# Side-chain replacements in a nanobody designed against DNA polymerase V

## The starting design

The starting design is a nanobody of 113 residues directed at a DNA polymerase V sequence from Gammaproteobacteria, which may represent only part of the enzyme. All structures and effects on binding described here come from computational prediction, and none from measurement in a laboratory.

Target sequence: MQVTLLKPREALSYQPLPLYSSSVPAGFPSPADDYIEDSLDLNEYLIKHPSSTFFARASGLSMVNAGIMDNALLVVDRSIDPQHEDIVIAAVDGELTCKILDKQASVLRAANISFAPIPISEETDCIIQGVVTHVINKLCTRS

Starting nanobody: EVQLVESGGGVVQPGGSLRLSCVASRINYGLGVMAWYRQTPGNQRDWLATIFWGDSTNYADSVKGRFTVSRDNAKNTVYLQMNSLRPEDTALYYCRDKLYNYWGQGTLVTVSS

Residues are numbered sequentially along each chain, without an antibody numbering scheme.

The nanobody sits across several target strands and their neighbouring loops. In CDR3, L99 packs against target I120 and I128, Y100 against target P82 and I128, and N101 against target I127, while R96 and K98 make polar contacts. In CDR2, F52 meets target S106 and W53 covers target L101, K103 and I120. Nanobody W47, T50 and N58 gather around target E122, and Y29 in CDR1 rests on target D81.

Each variant is built from, and compared with, the best design so far, called the template. Replacements always refer to the nanobody.

## N101T

The first variant puts threonine in place of N101, the CDR3 residue lying against the target's strand residue I127. The replacement is predicted to be severely damaging, and no reliable complex emerges. Threonine branches close to the backbone and may fit this part of the loop poorly, although the single packing contact does little to explain so large an effect.

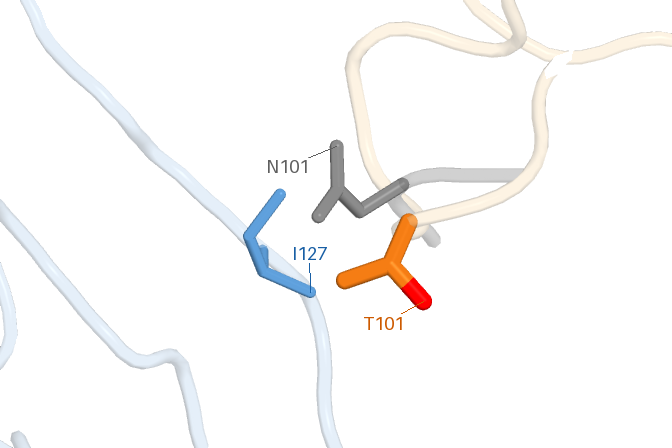
N101T beside target I127, with the old side chain in gray, the new one in orange and target residues in blue. Dashes in these pictures mark polar contacts in a single prediction; the text goes by what most predictions agree on, which may be fewer bonds.

## R96G

R96 in CDR3 forms a salt bridge with target D125, and R96G removes its side chain entirely. Predicted affinity is far lower, with the nanobody's placement left uncertain. Glycine cannot pair with the aspartate and also makes the backbone more flexible, so either lost charge or a looser CDR3 could be responsible.

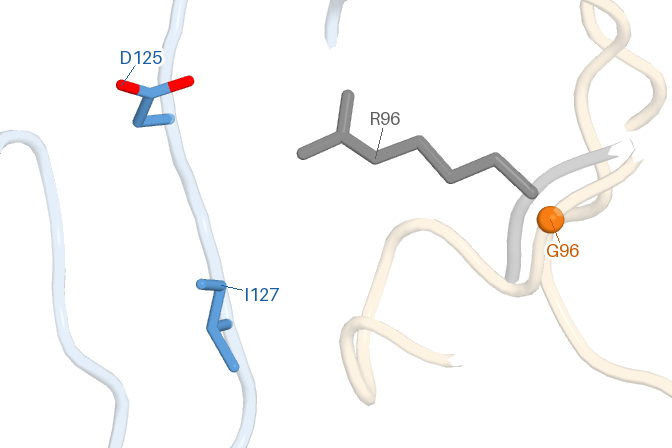
R96G with target D125 and I127.

## K98I

K98, also in CDR3, donates hydrogen bonds to the backbone of target S121 and T124. With isoleucine in its place, the variant is predicted to bind much more weakly and has no well-defined position on the target. The target loop probably needs a donor for its exposed carbonyl oxygens, which a short hydrocarbon side chain cannot supply.

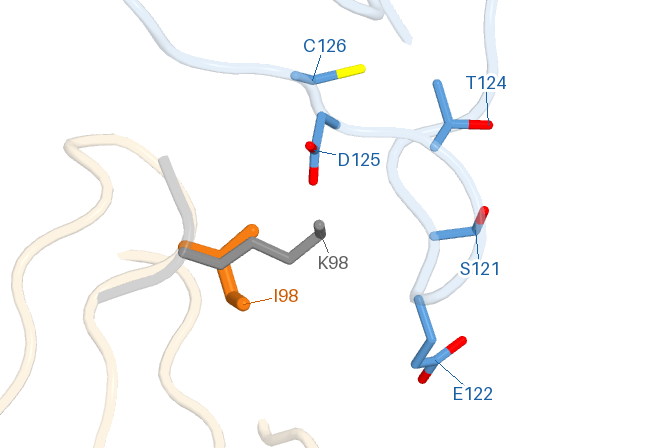
K98I, laid onto the template's pose, with target S121, E122, T124, D125 and C126.

## F52W

F52W enlarges the CDR2 ring that packs against target S106. It is predicted to impair binding greatly, and the model offers no trustworthy arrangement of the two proteins. Tryptophan retains aromatic character, so the likelier difficulty is that its fused rings are too broad for the space beside the serine.

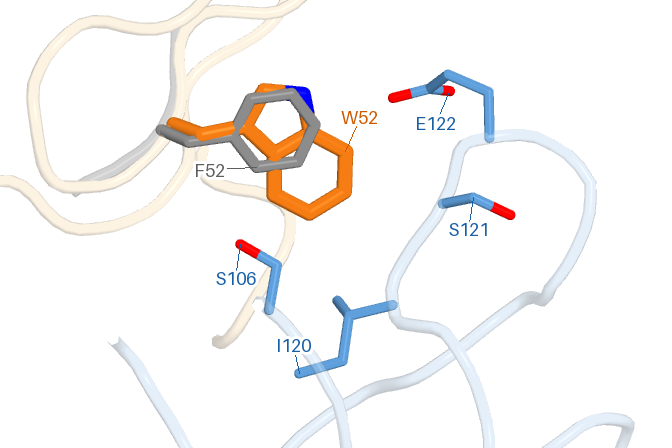
F52W with target S106, I120, S121 and E122.

## L99I and N101L

This variant carries two CDR3 replacements, L99I and N101L. Nanobody L99 packs against target I120 and I128 and shares a backbone-to-backbone hydrogen bond with I128, while N101 touches target I127. Together they are predicted to be highly damaging, leaving no dependable complex to inspect. Isoleucine's earlier branch might disturb the backbone pairing, or leucine might be a poor substitute for the polar asparagine, but the two effects cannot be separated.

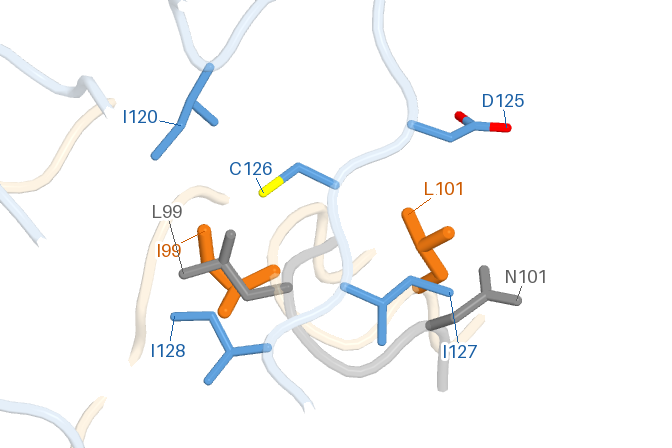
L99I and N101L with target I120, D125, C126, I127 and I128.

## Y100H

Y100 in CDR3 lies against target P82 and I128, and Y100H gives it a smaller, more polar ring. The replacement is predicted to be tolerated, with binding about unchanged, and the template keeps its tyrosine. The histidine only grazes P82 and no longer packs against I128. This suggests that the full extent of the tyrosine's packing is dispensable, at least while a flat ring remains.

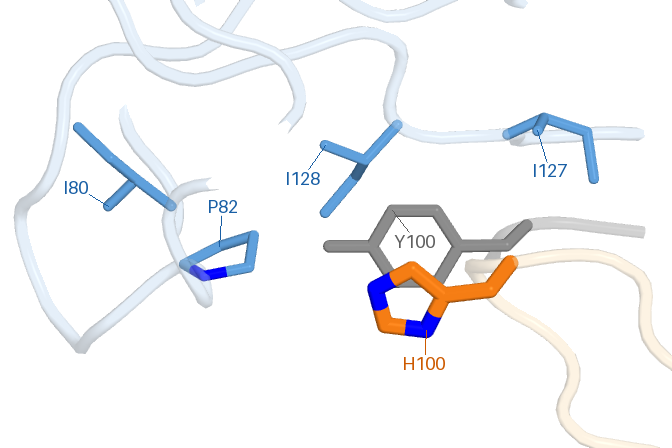
Y100H with target I80, P82, I127 and I128.

## L99D

L99D places an acid at the CDR3 position that contacts target I120 and I128 and pairs with the latter's backbone. Predicted affinity is much lower, and the binding mode is unresolved. Burying a carboxylate between isoleucines would strip it of water without offering a polar partner, which plausibly accounts for the loss.

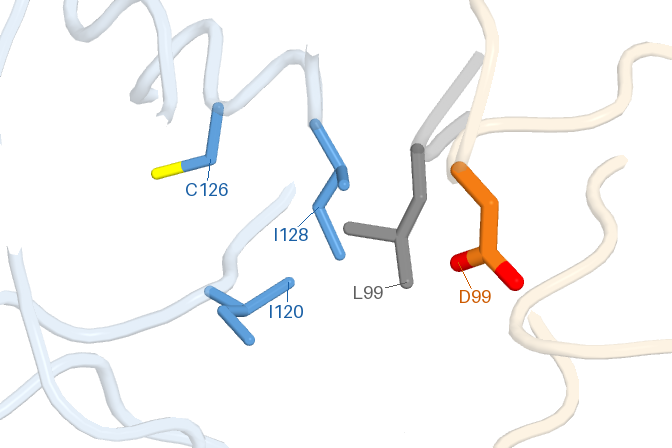
L99D, laid onto the template's pose, with target I120, C126 and I128.

## K98M

Methionine now replaces K98, the donor to the backbone of target S121 and T124. This variant is predicted to bind far more weakly, and it cannot be placed with confidence. Methionine approximates the length and flexibility of lysine but lacks its charged amino group. Taken with K98I, the result points to that group as the important feature, which also suits a target loop bearing the acids E122 and D125.

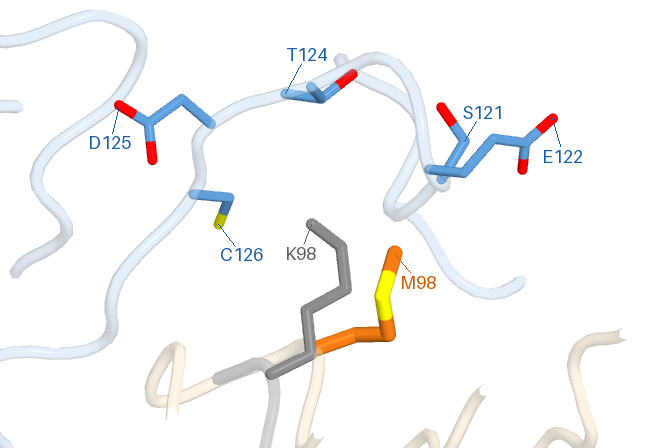
K98M with target S121, E122, T124, D125 and C126.

## Y100I

Y100I exchanges the ring resting on target P82 and I128 for a branched aliphatic side chain. It is predicted to impair binding, though less severely than the losses seen so far, and the modelled complex is unreliable. Since histidine is tolerated here, a planar shape may matter more than hydrophobicity. Aromatic rings commonly sit well against proline.

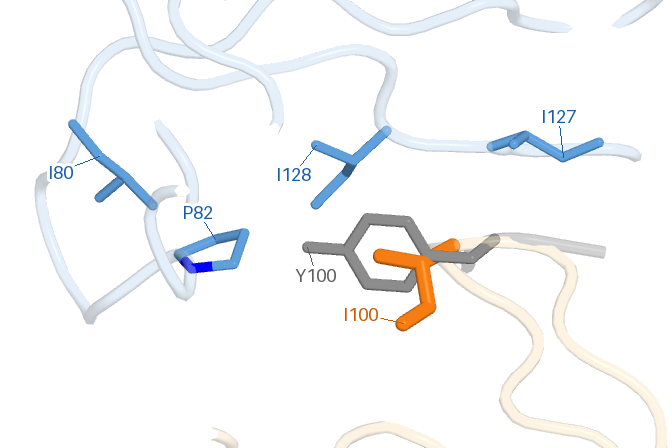
Y100I with target I80, P82, I127 and I128.

## W53Q

W53 in CDR2 spans target L101, K103 and I120. Replacing it with glutamine is predicted to be very damaging, and no convincing bound structure results. The broad indole can cover two hydrophobic residues and the hydrocarbon stem of a lysine at once, whereas a narrow, polar glutamine probably leaves much of that surface uncovered.

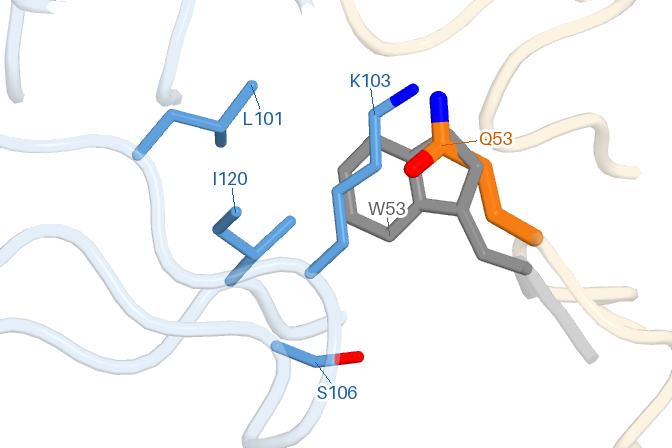
W53Q, laid onto the template's pose, with target L101, K103, S106 and I120.

## F52V

F52V shrinks the CDR2 side chain that meets target S106. Predicted affinity is far lower, and the nanobody's position is again in doubt. Valine may be too short to reach the target. With tryptophan also disfavored, the site appears to suit something close to a single six-membered ring.

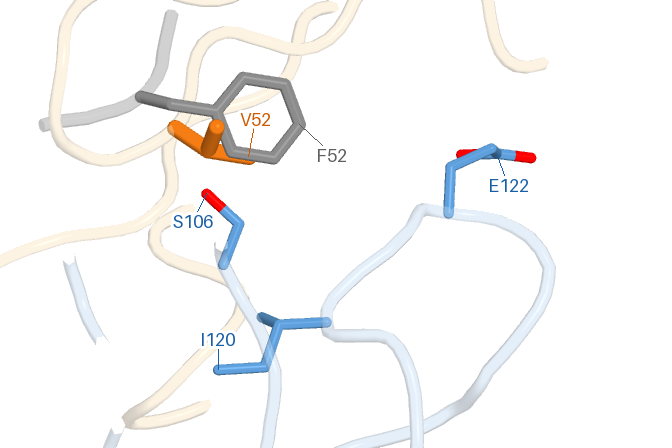
F52V with target S106, I120 and E122.

## L99F

L99F introduces an aromatic ring where leucine packs against target I120 and I128. The replacement is predicted to be advantageous, and this variant becomes the template.

F99 keeps both the packing against I128 and the backbone hydrogen bond to it, but trades I120 for target P82 and L101. Elsewhere, nanobody W53 gains contact with target S106 and Y100 forms a hydrogen bond to target D81, while K98 loses its bond to the backbone of target T124. The larger nonpolar side chain probably fills the hydrophobic patch more completely, although the neighbouring adjustments may contribute.

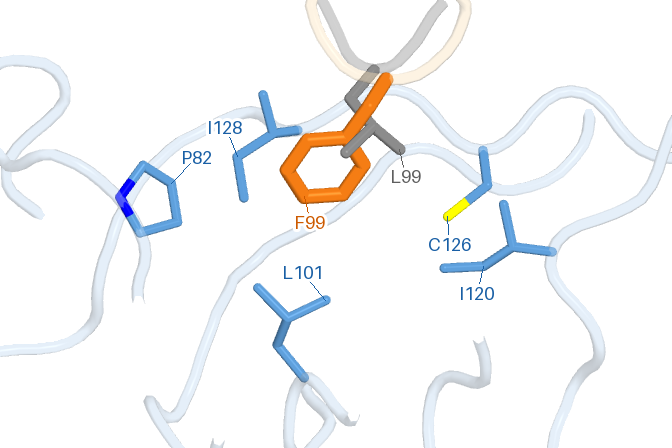
L99F with target P82, L101, I120, C126 and I128.

## Y29K and F52Y

Y29K and F52Y are made together. In the template, Y29 of CDR1 rests on target D81, and F52 of CDR2 contacts target S106 and S121. The variant is predicted to bind more tightly, so both replacements are carried forward.

K29 donates a hydrogen bond to the backbone of target R78 and packs against S79 and D81, while the adjacent nanobody G30 gains a backbone hydrogen bond to D81. Y52 preserves the contacts with both serines. A flexible, positive side chain seems well suited to this polar loop with its aspartate, and tyrosine retains the ring size that position 52 appears to need. The new contacts are in CDR1, but neither replacement is tested alone, so the gain belongs to the pair.

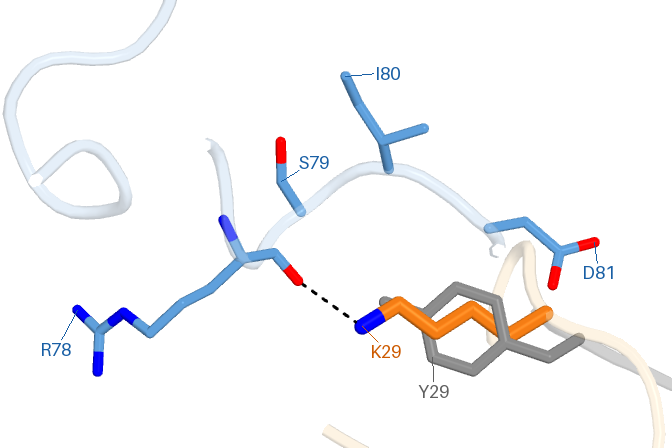
Y29K with target R78, S79, I80 and D81.

## G54A

G54 in CDR2 makes only marginal contact with target K103, and G54A adds a methyl group. This is predicted to improve binding, and the variant becomes the new template. A54 packs against the target's loop residue Q104. The gain may come from this small added surface, from alanine restricting the CDR2 backbone, or from both.

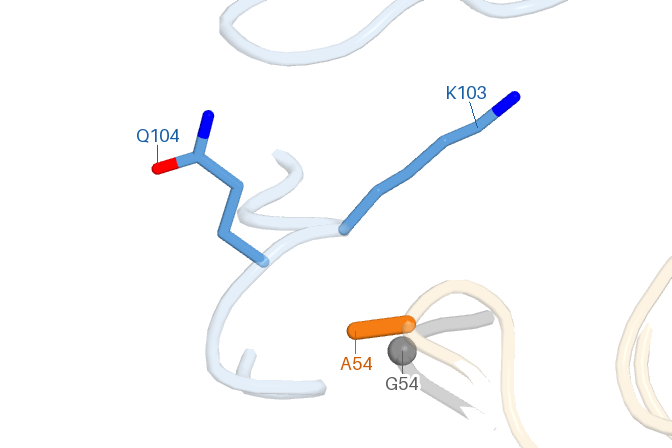
G54A with target K103 and Q104.

## W53E and F99L

Here W53E is combined with F99L, a return to the starting leucine. W53 covers target L101, K103 and I120, while F99 contacts target P82, L101 and I128 and pairs with the backbone of I128. The combination is predicted to be severely damaging and yields no credible complex. Removing both aromatic rings around target L101 probably depletes the hydrophobic centre of the interface. Leucine supports a modelled complex in the starting design, which casts more suspicion on the glutamate, but this variant cannot apportion the loss.

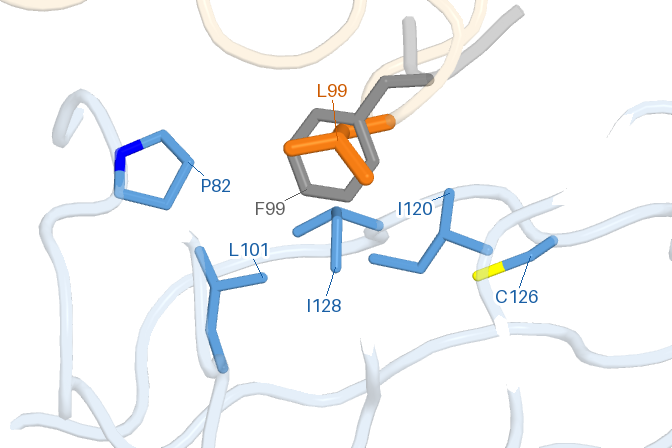
F99L with target P82, L101, I120, C126 and I128.

## F99H

F99H substitutes an imidazole for the phenyl ring among target P82, L101 and I128. Predicted affinity is much lower, and the model does not settle on a bound position. A ring alone is evidently insufficient. Histidine's polar nitrogens, like the aspartate tried earlier, probably suit this nonpolar patch poorly, even though histidine is tolerated at the adjacent nanobody position 100.

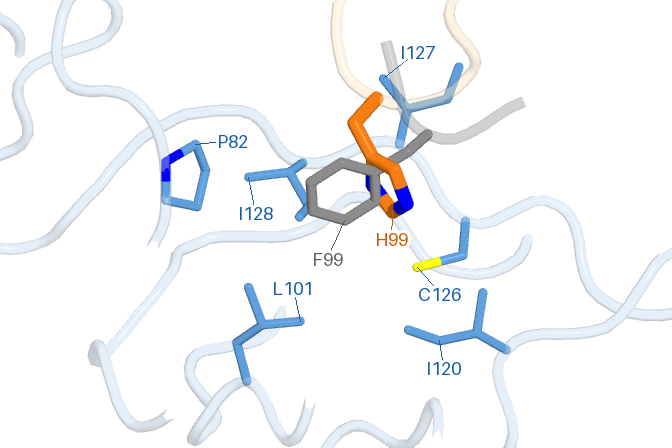
F99H with target P82, L101, I120, C126, I127 and I128.

## Y100R

Y100R puts a long, positive side chain where tyrosine packs against target P82 and I128. The variant is predicted to bind far more weakly, with no reliable geometry for the complex. Although target D81 is nearby, any attraction to it appears not to compensate for the lost ring. Across tyrosine, histidine, isoleucine and arginine, an aromatic side chain is the feature that best tracks the predictions.

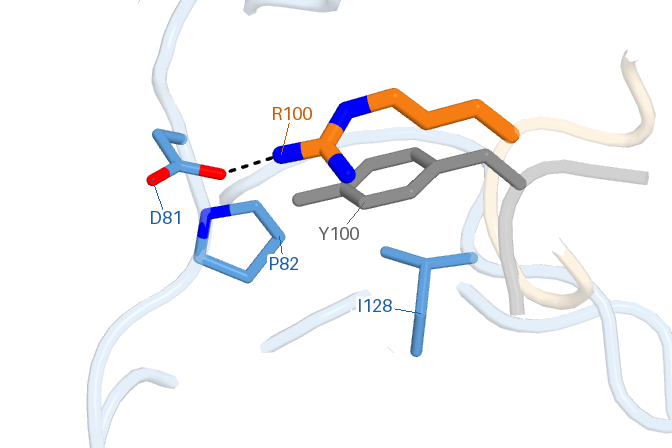
Y100R with target D81, P82 and I128.

## W53E

W53E is now made alone, replacing the tryptophan over target L101, K103 and I120 while F99 stays in place. It is predicted to impair binding greatly, and the interface is left undefined. The glutamate is therefore sufficient for a large loss without F99L. It could in principle pair with K103, but, as with glutamine, the loss of broad nonpolar coverage seems to dominate.

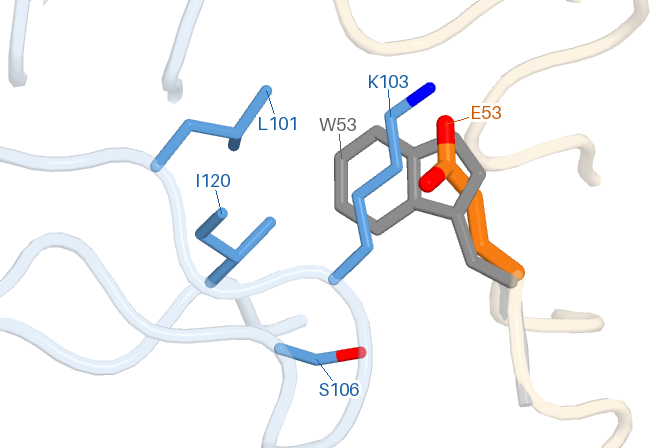
W53E, laid onto the template's pose, with target L101, K103, S106 and I120.

## The resulting design

The best design overall carries Y29K, F52Y, G54A and L99F. It is predicted to bind much more tightly than the starting nanobody, and its interface is modelled with confidence.

Final nanobody: EVQLVESGGGVVQPGGSLRLSCVASRINKGLGVMAWYRQTPGNQRDWLATIYWADSTNYADSVKGRFTVSRDNAKNTVYLQMNSLRPEDTALYYCRDKFYNYWGQGTLVTVSS

Some contacts of unchanged residues differ from the start. Nanobody K98 retains its hydrogen bond to the backbone of target S121 and now forms a salt bridge with E122, which also accepts hydrogen bonds from nanobody W47 and T50. The starting bonds from nanobody R96 to target D125 and from N58 to target E122 no longer appear.

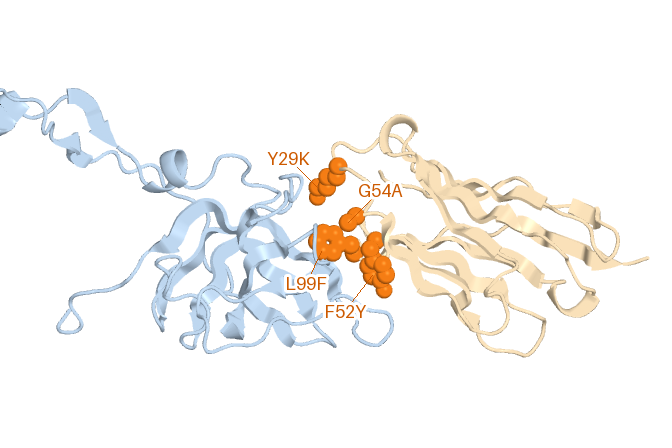
The whole final complex, with the target in pale blue, the nanobody in pale orange and side chains that differ from the start as orange spheres.

## What this target wants from a binder

The predictions favor large nonpolar rings over the patch formed by target P82, L101, I120 and I128. Phenylalanine at nanobody position 99, with its backbone paired to I128, and tryptophan at 53 carry this part of the interface, and the polar or acidic replacements tried at either are strongly disfavored. Position 100 accepts tyrosine or histidine, but fares worse with isoleucine and much worse with arginine. Position 52 suits phenylalanine or tyrosine, with tryptophan apparently too large and valine too small.

Around this patch, the predictions favor polar groups that meet the target's loops. Lysine at nanobody position 98 serves target S121 and E122, and hydrophobic substitutes should be avoided. Lysine at 29 reaches the loop from target R78 to D81, although its predicted benefit is established only alongside Y52. Alanine is preferred to glycine at 54, beside target Q104. Nanobody R96 and N101 are best retained, since every variant altering them is predicted to bind far more weakly, even though their contacts explain this only in part.